# Designing a Minibinder Against Ribosomal Protein uL30

The target is the large ribosomal subunit protein uL30 from candidate division MSBL1, possibly a single domain of it.

Target sequence: MTKLAVVRIRGSVDVEKEVEDTLRMLRLTRPNHSTLVDDSSPQGGMLQKAKEMVTWGPIKPEVLESLLKKRGELVSGGSVTDEVVRKSSSYETVGELSKAICEEKAELDDVNGLRKVFRLRPPKKGYSPTQRSYSHGGASGDRGEKINDLLTRMI

Starting binder sequence: QSEEEAAEKVPMSDEDEQEIKRRADDYVDEIWELQEEEGLEELSLDEDDAIFERMKRRYRAELYRRRA

Predicted starting complex, target first:
């Protein structure tokens, strides 16, 4: 049911190799990069291993639509538009695709050549303390639906 | 260019590589902040990565030069 957005919030300084390898498998090789993961047992384990370096939560369809339109890129260098979605998939608009992805009826791979990583703006005034989890007033880990507030500030 | 090429061939410690990456990320983040402040066109993923890689090479050469 739920598609998760993940944002990498810390760089590589003092990061253990196992954690850096996990981040690479998640396609999160640099801070302020974001990707989508399934709410599944294997990917949940990867998030837990990298939990001090990332923050995540369930993405809303309207936020995913904005993410795709503003930050989505094709390997060919173009942006993600309704026309691209229509030509590359069975969906007519980015909004329809976004709803389908959030309902797990579609995947990013349904759009030919769509990059699976998004480069976001650094948040103005920085993150909350990145050395502390979200539940303790910091930035890292599961933040639930508040991920959408963060994404909106970074898109 | 020859200094950058020489520096690329010298192994760096994990700590040095992490610091080089951190400096390159900081440089790229400053570009994003300036672009937002001035309303300039945003970098593509490929442009962002190209700048990041170029700055890594420059900071690596700087470190090599300081140790030579």
């Amino acid at each position: 049911m739920t598609k998760l957005a993940v944002v990498r919030i810390r760089g590589s300084v003092d990061v253990e190799k196992e954690v850096e390898d996990t981040l690479r498998m998640l396609r999160l090789t640099r801070p302020n990069h974001s990707t989508l993961v399934d709410d599944s047992s294997p990917q949940g384990g990867m998030l837990q291993k990298a939990k001090e370096m990332v923050t995540w939560g369930p993405i809303k369809p309207e936020v995913l639509e904005s993410l795709l339109k503003k930050r989505g890129e094709l390997v060919s260098g173009g942006s993600v538009t309704d026309e691209v979605v229509r030509k590359s998939s069975s969906y007519e608009t980015v909004g329809e695709l976004s709803k389908a992805i959030c309902e797990e009826k579609a995947e990013l791979d349904d759009v030919n050549g769509l990059r699976k990583v998004f480069r976001l703006r650094p948040p103005k005034k920085g993150y909350s303390p990145t050395q502390r989890s979200y539940s303790h007033g910091g930035a890292s880990g599961d933040r639930g639906e508040k991920i959408n507030d963060l994404l909106t500030r970074m898109i | 260019q020859s200094e950058e090429e020489a520096a690329e061939k010298v192994p760096m410690s994990d700590e040095d590589e992490q610091e080089i990456k951190r400096r390159a990320d900081d440089y790229v983040d400053e570009i994003w902040e300036l672009q937002e402040e001035e309303g300039l066109e945003e970098l593509s993923l490929d442009e962002d990565d190209a700048i990041f890689e170029r700055m890594k090479r420059r900071y690596r050469a700087e470190l090599y030069r300081r140790r030579a």

Structures and binding effects alike are computed here, not measured, so read every outcome as a prediction.

## 1. p.Glu36Asp, p.Leu45Glu and p.Asp48Ser

The first mutant combines p.Glu36Asp in the binder's helix 2 with p.Leu45Glu and p.Asp48Ser in helix 3. The modelled interaction gets much weaker, and the starting design remains the current lead. There, Glu36 forms salt bridges with the target's Arg121 and Lys124, Leu45 packs against Glu73, Arg115 and Arg119, and Asp48 pairs with Arg30 and Arg119. In the mutant, the model finds no reliable placement for any of the three. Serine has no charge to offer two arginines, which may contribute, but the changes cannot be separated.

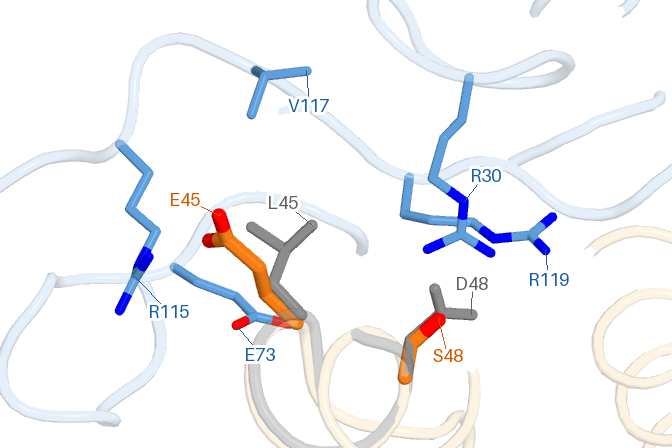
p.Leu45Glu and p.Asp48Ser near the target's Arg30, Glu73, Arg115, Val117 and Arg119, with the old side chains gray, the new ones orange and the target's residues blue. Only one of the repeated predictions is pictured each time, with dashes for its possible hydrogen bonds; the text goes by what most predictions agree on, which may be fewer bonds.

## 2. p.Lys21Gln, p.Trp32Asp and p.Leu45Asp

This mutant carries p.Lys21Gln and p.Trp32Asp in helix 2 and p.Leu45Asp in helix 3. The predicted effect is strongly negative, so the current lead stands. Lys21 only grazes the target's Ser12, but Trp32 lies across Arg71, Arg119, Arg121 and Pro122, and Leu45 packs on Glu73, Arg115 and Arg119. None of the replacements settles into a dependable pose. Aspartate is far smaller than tryptophan and has no aromatic ring, so lost packing at position 32 is a plausible part of the cause.

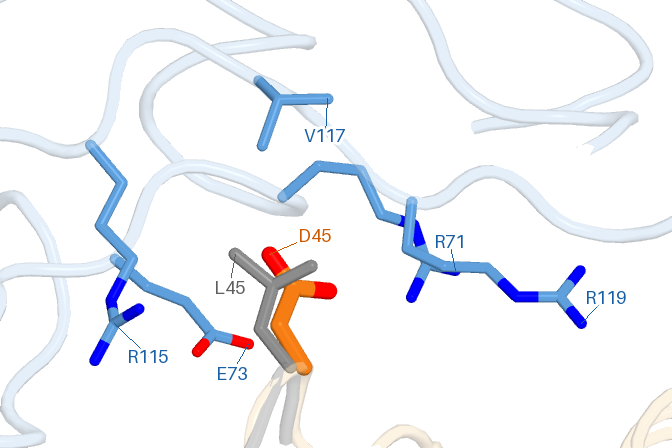
p.Leu45Asp beside the target's Arg71, Glu73, Arg115, Val117 and Arg119.

## 3. p.Phe52Leu

Here a single change, p.Phe52Leu, is made in helix 3. The modelled interaction gets much weaker, and the current lead is kept. Phe52 packs on the target's Arg30, whereas Leu52 has no trustworthy position in the model. Because nothing else differs, the loss belongs to this change. Leucine is greasy but not aromatic, which suggests that the ring matters beside the arginine, although one packing contact hardly accounts for so large an effect.

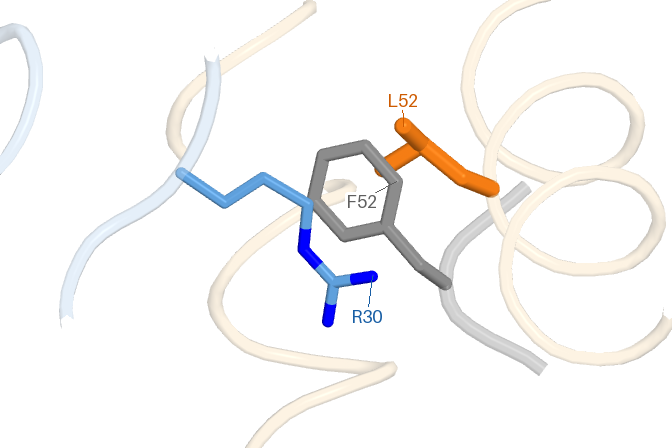
p.Phe52Leu at the target's Arg30.

## 4. p.Asp29Asn and p.Ser44Thr

This mutant pairs p.Asp29Asn in helix 2 with p.Ser44Thr in the loop before helix 3. The predicted effect is positive, and the double mutant becomes the current lead. The local contacts do not explain why. Asp29 forms a salt bridge with the target's Arg119 and packs on Pro122, while Asn29 only brushes Asn32 and Pro122. Position 44 goes from a faint touch on Glu73 to no lasting contact.

The whole pose shifts, however. The side chain of Gln18 now hydrogen-bonds to the target's Glu20, that of Glu36 to the backbone of Lys125, and Leu45 reaches Arg71. In exchange, Gln18 loses the backbone of Asp14, Trp32 loses Arg119 and Glu36 loses its salt bridge with Lys124.

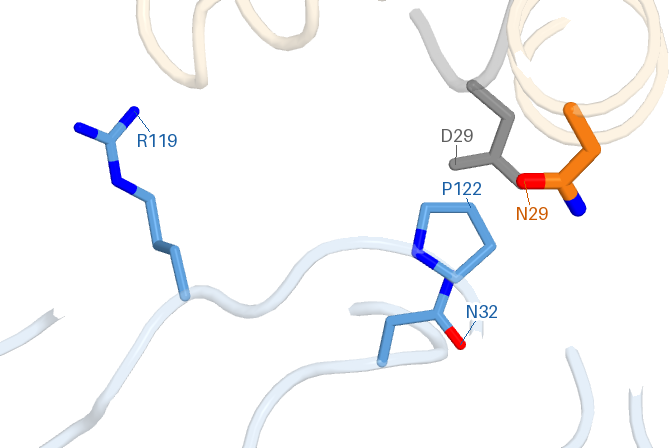
p.Asp29Asn near the target's Asn32, Arg119 and Pro122.

## 5. p.Gln18Trp, p.Leu45Glu and p.Asp48Trp

The changes are p.Gln18Trp in helix 2 with p.Leu45Glu and p.Asp48Trp in helix 3. Together they make the modelled interaction much weaker, and the current lead is retained. In that lead, the side chain of Gln18 hydrogen-bonds to the target's Glu20 and to the backbone of Ser12. Leu45 packs on Arg71, Arg119 and Leu120, and Asp48 forms a salt bridge with Arg30. All three new side chains lack a confident placement. Tryptophan cannot replace the negative charge facing Arg30, one likely cost among several.

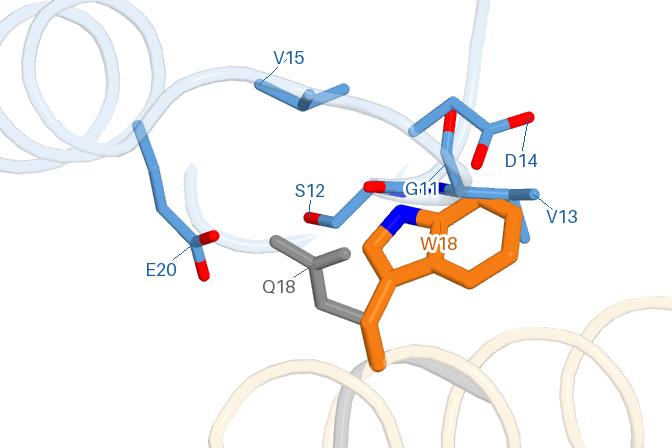
p.Gln18Trp near the target's Gly11, Ser12, Val13, Asp14, Val15 and Glu20.

## 6. p.Glu42Asp

The only change is p.Glu42Asp, in the loop between helices 2 and 3. It makes the modelled interaction stronger, and the mutant becomes the current lead. Glu42 has a salt bridge with the target's Arg121; Asp42 pairs with both Arg71 and Arg121 and also packs on Arg121. The acid is shorter but keeps its charge, which suits this arginine pair.

The pose shifts too, so the benefit may not be purely local. Gln18 regains the backbone of Asp14, and Asn29 hydrogen-bonds to the target's Asn32 and Arg119. Gln18 loses Glu20, and Glu36 loses its contacts with Lys124 and the backbone of Lys125.

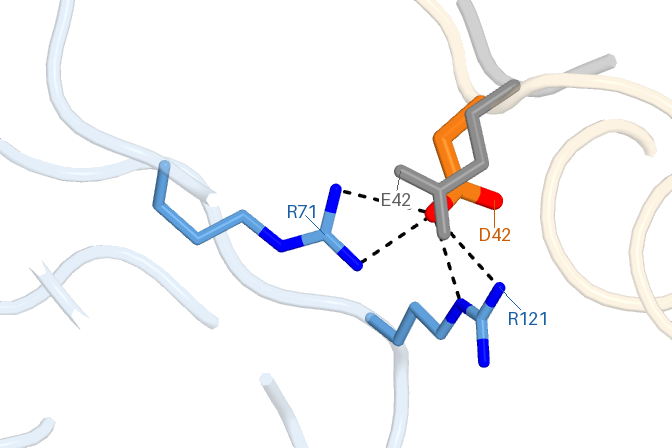
p.Glu42Asp beside the target's Arg71 and Arg121.

## 7. p.Ile31Val

This mutant has one change, p.Ile31Val, in helix 2. The predicted effect is close to neutral, and the current lead is left as it is. Neither isoleucine nor valine makes a lasting contact with the target, and both are greasy and similar in size, so a small effect is unsurprising. A salt bridge between the binder's Glu36 and the target's Lys124 disappears from the model without a noticeable penalty.

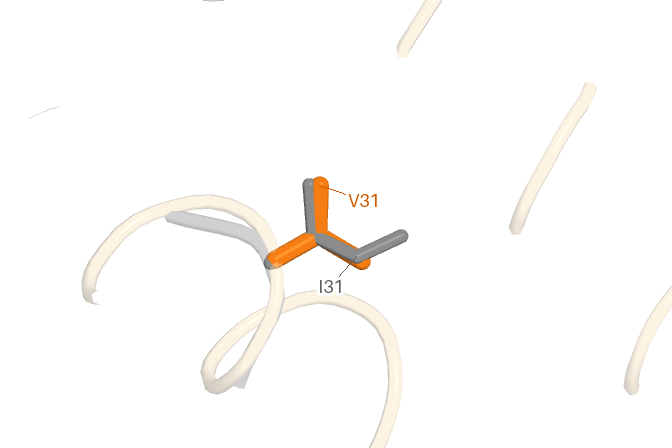
p.Ile31Val, with no target residue close enough to be drawn.

## 8. p.Glu33Arg, p.Leu34Glu and p.Phe52Tyr

Two of these changes, p.Glu33Arg and p.Leu34Glu, are in helix 2, and p.Phe52Tyr is in helix 3. The modelled interaction gets stronger, and the triple mutant becomes the current lead. Its contacts give little clue to the reason. Position 33 packs on the target's Pro122 before and after, position 34 has no steady contact either way, and residue 52 stays packed on Arg30. Tyrosine does keep the aromatic ring there, but the gain cannot be assigned to any one change.

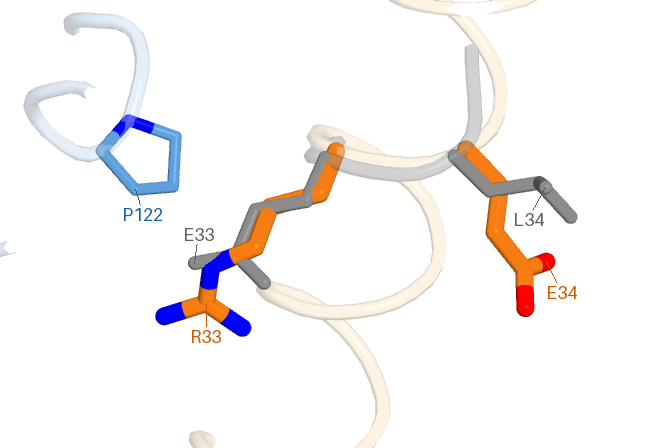
p.Glu33Arg and p.Leu34Glu near the target's Pro122.

## 9. p.Gln18Arg, p.Asn29Phe and p.Thr44Arg

This mutant joins p.Gln18Arg and p.Asn29Phe in helix 2 with p.Thr44Arg in the loop. The predicted effect is strongly negative, and the current lead holds. Gln18 hydrogen-bonds through its side chain to the backbones of the target's Ser12, Asp14 and Val15. Asn29 bonds to Asn32 and Arg119 and packs on Pro122, while Thr44 merely skims Glu73. The model cannot place any replacement with confidence. Phenylalanine's side chain cannot form the hydrogen bonds that asparagine makes, which may be part of the problem.

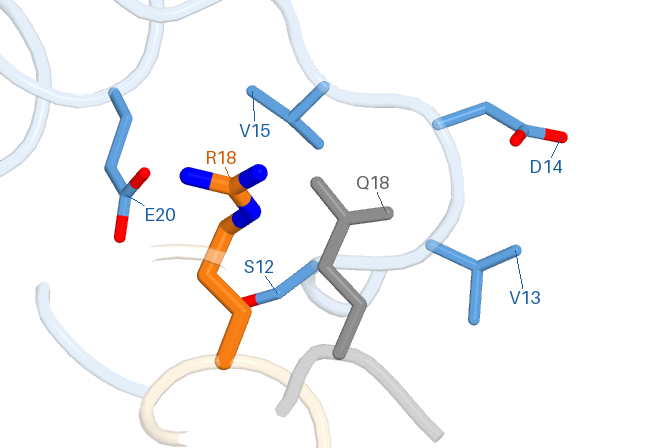
p.Gln18Arg near the target's Ser12, Val13, Asp14, Val15 and Glu20.

## 10. p.Glu19Phe, p.Thr44Tyr and p.Leu45Arg

The changes are p.Glu19Phe in helix 2, p.Thr44Tyr in the loop and p.Leu45Arg in helix 3. Combined, they leave the modelled interaction much weaker, and the current lead does not move. Glu19 and Thr44 make only slight contacts, with the target's Val13 and Glu73 respectively. Leu45 does more, packing on Glu73, Arg115 and Arg119 while its backbone hydrogen-bonds to Glu73. No new residue finds a secure position. Arg45 would bring positive charge towards two arginines, a probable source of repulsion.

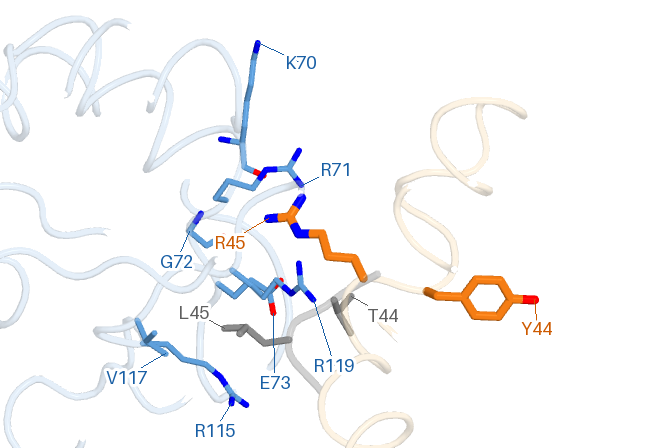
p.Thr44Tyr and p.Leu45Arg near the target's Lys70, Arg71, Gly72, Glu73, Arg115, Val117 and Arg119.

## 11. p.Asp25Tyr, p.Trp32Ile and p.Glu36Gln

All three changes, p.Asp25Tyr, p.Trp32Ile and p.Glu36Gln, fall in helix 2. The predicted effect is strongly negative, and the current lead survives. Asp25 forms a salt bridge with the target's Arg30 and packs on Pro31. Trp32 covers Arg119, Arg121 and Pro122, and Glu36 pairs with Arg121. The mutant has no reliable arrangement at these positions. Tyrosine and glutamine are both uncharged, so two attractions to arginine are probably lost at once, alongside the tryptophan's broad packing.

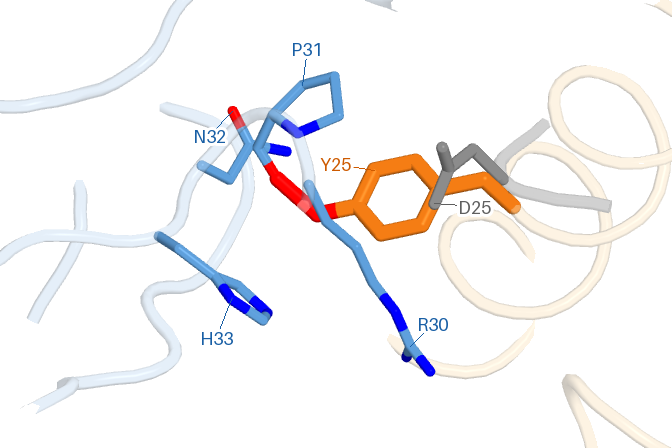
p.Asp25Tyr near the target's Arg30, Pro31, Asn32 and His33.

## 12. p.Thr44Arg, p.Leu45Lys and p.Tyr52Trp

This mutant has p.Thr44Arg in the loop, with p.Leu45Lys and p.Tyr52Trp in helix 3. The modelled interaction gets much weaker, and the current lead is unchanged. Thr44 barely meets the target's Glu73, Leu45 packs on Glu73, Arg115 and Arg119, and Tyr52 packs on Arg30. None of the substitutes has a well-defined pose. Lysine at position 45 would face like charges on Arg115 and Arg119, a reasonable suspect. The part played by Trp52 stays unknown.

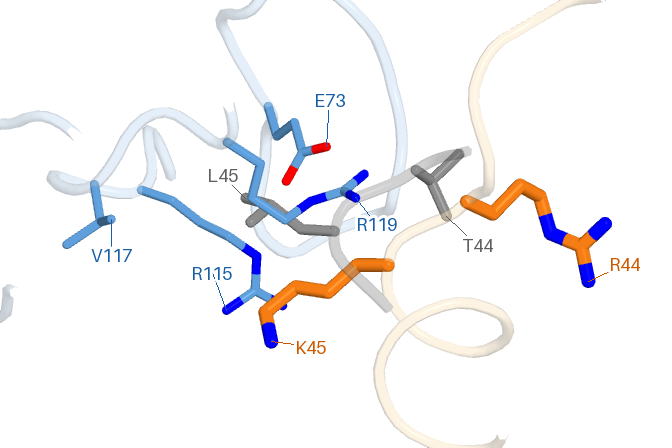
p.Thr44Arg and p.Leu45Lys near the target's Glu73, Arg115, Val117 and Arg119.

## 13. p.Lys21Ala, p.Asp42Gly and p.Leu45Phe

The changes are p.Lys21Ala in helix 2, p.Asp42Gly in the loop and p.Leu45Phe in helix 3. The predicted effect is positive, and this mutant becomes the current lead. Phe45 packs on the target's His33, Arg115, Val117 and Arg119, and its backbone still hydrogen-bonds to Glu73. The larger aromatic side chain plausibly helps by covering more surface than leucine.

Other contacts are traded. Asp42 gives up salt bridges with Arg71 and Arg121, leaving Gly42 only lightly touching them, and Ala21 loses a weak contact with Ser12. Meanwhile the backbones of Leu40 and Glu41 hydrogen-bond to Arg121 and Arg71, and Trp32 packs on Arg71. Gln18 loses the backbone of Val15, and Glu36 its salt bridge with Arg121. The three changes are not tested apart.

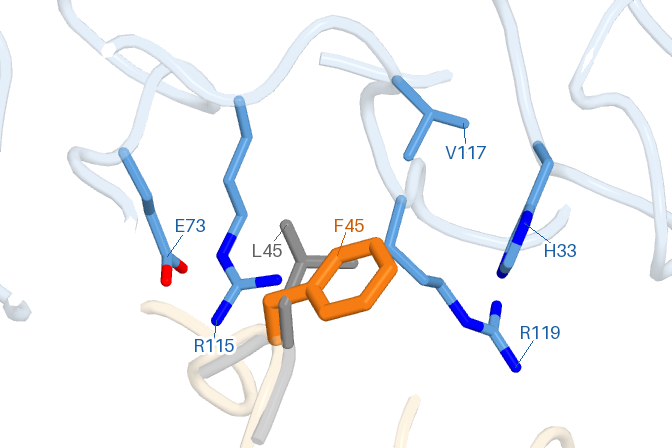
p.Leu45Phe among the target's His33, Glu73, Arg115, Val117 and Arg119.

## 14. p.Val28Ala, p.Asp48Phe and p.Tyr52His

Here p.Val28Ala in helix 2 joins p.Asp48Phe and p.Tyr52His in helix 3. The modelled interaction gets much weaker, and the current lead is kept. Val28 makes only marginal contact with the target's Arg30 and Arg119. Asp48 forms salt bridges with those same arginines, and Tyr52 packs on Arg30. The mutant offers no dependable pose for any of the three. Phenylalanine removes the negative charge between two arginines, which probably hurts, though the other changes may contribute.

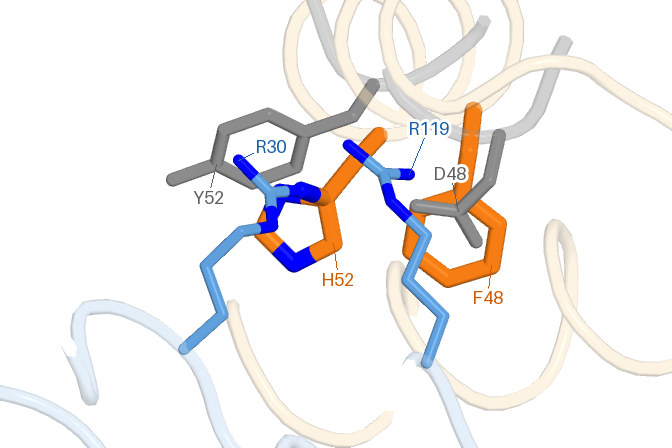
p.Asp48Phe and p.Tyr52His near the target's Arg30 and Arg119.

## 15. p.Asn29Asp, p.Trp32Phe and p.Thr44Ser

This mutant combines p.Asn29Asp and p.Trp32Phe in helix 2 with p.Thr44Ser in the loop. The predicted effect is strongly negative, and the current lead stays in place. Asn29 hydrogen-bonds to the target's Asn32 and Arg119, Trp32 packs on Arg71, Arg119, Arg121 and Pro122, and Thr44 grazes Glu73. All three replacements are left without a confident position. Asp29 and Ser44 are the starting design's own residues, so neither is impossible in itself. Phenylalanine's smaller surface may matter, but the contacts do not settle the cause.

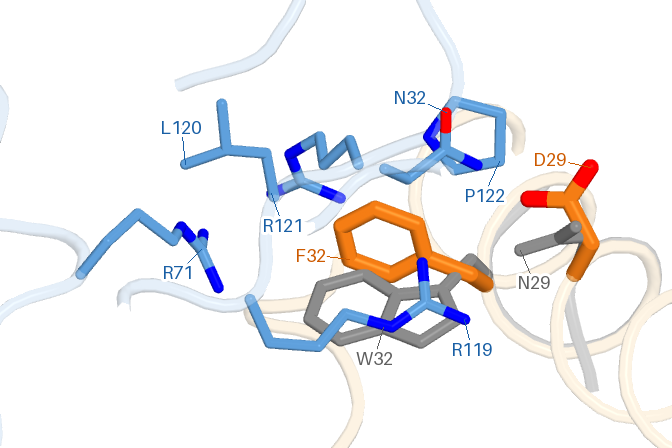
p.Asn29Asp and p.Trp32Phe near the target's Asn32, Arg71, Arg119, Leu120, Arg121 and Pro122.

## 16. p.Glu19Gln, p.Arg33His and p.Gly42Ile

The changes are p.Glu19Gln and p.Arg33His in helix 2 and p.Gly42Ile in the loop. The modelled interaction gets much weaker, and the current lead persists. The altered residues do keep or gain contacts: Gln19 lightly touches the target's Val13, His33 still packs on Pro122, and Ile42 packs on Arg71. Elsewhere, Asn29 loses its hydrogen bond to Asn32, and the backbones of Leu40 and Glu41 lose theirs to Arg121 and Arg71. Isoleucine is much bulkier than glycine and may disturb the loop, though the combination hides which change is responsible.

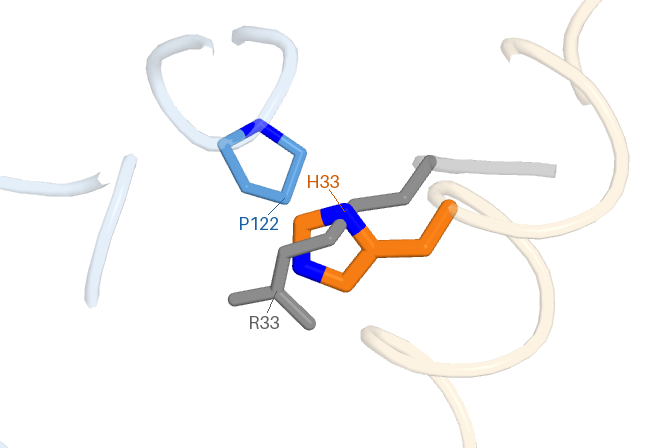
p.Arg33His at the target's Pro122.

## 17. p.Trp32Phe and p.Glu41Asp

This mutant pairs p.Trp32Phe in helix 2 with p.Glu41Asp in the loop. The predicted effect is negative, and the current lead is not replaced. Phe32 still packs on the target's Arg119, Arg121 and Pro122 but no longer on Arg71, in keeping with its smaller ring system. The backbone of Asp41 hydrogen-bonds to both Arg71 and Arg121, where that of Glu41 reaches only Arg71. The extra bond does not rescue the mutant, and the lost packing is the likelier reason for the decline.

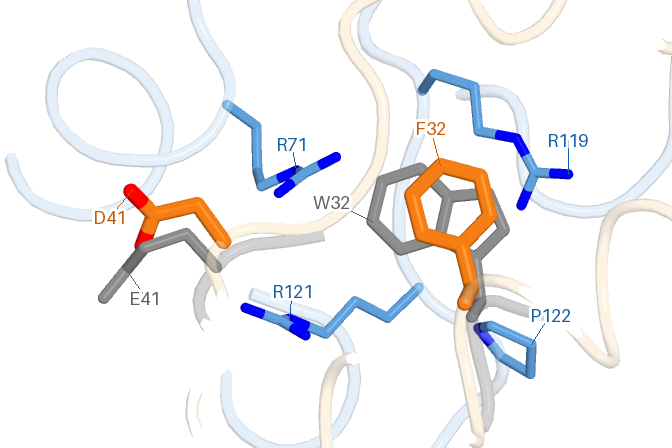
p.Trp32Phe and p.Glu41Asp near the target's Arg71, Arg119, Arg121 and Pro122.

## The best design

The best design overall is the mutant from section 13, with a predicted interaction far stronger than that of the starting binder. It differs by p.Lys21Ala, p.Asp29Asn, p.Glu33Arg, p.Leu34Glu, p.Glu42Gly, p.Ser44Thr, p.Leu45Phe and p.Phe52Tyr.

Best binder sequence: QSEEEAAEKVPMSDEDEQEIARRADDYVNEIWREQEEEGLEGLTFDEDDAIYERMKRRYRAELYRRRA

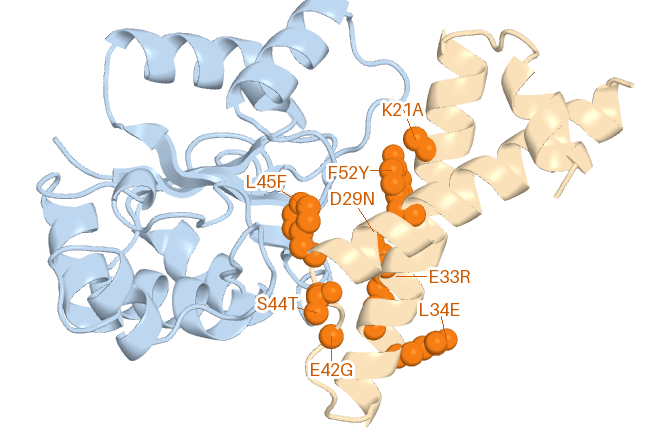
The whole complex, with the target pale blue, the binder pale orange and the side chains that differ from the start shown as orange spheres.

## What this target wants from a binder

The target's surface here is rich in arginine, and the predictions favor a binder that meets it with acids and broad aromatic side chains. Asp48 answers Arg30 and Arg119, and every mutant that replaces it with a neutral residue fares much worse, always alongside other changes. Asp25 and Glu36 play similar roles with less evidence. Asp46 pairs with Arg115 but is never varied.

Position 32 favors tryptophan: aspartate, isoleucine and phenylalanine all appear in weaker mutants, though never alone. Position 45 favors a greasy side chain, with phenylalanine part of an improvement, while acidic and basic replacements occur only in much weaker combinations. At position 52, the direct comparison disfavors leucine against phenylalanine. Tyrosine is accepted within an improved mutant, but tryptophan and histidine are not cleared by theirs.

Polar residues suit the helix 2 positions that hydrogen-bond: Gln18 to the target's backbone around Ser12, and Asn29 to Asn32 and Arg119. In the loop, aspartate at position 42 beats glutamate when tested alone, and glycine is acceptable in a later improved combination, whereas bulky isoleucine appears in a much weaker one. Position 31, away from the target, tolerates valine.

The predictions therefore advise against putting positive charge at position 45, removing the acid at 48 or shrinking the tryptophan at 32. Where changes were made together, these remain leads to test one at a time.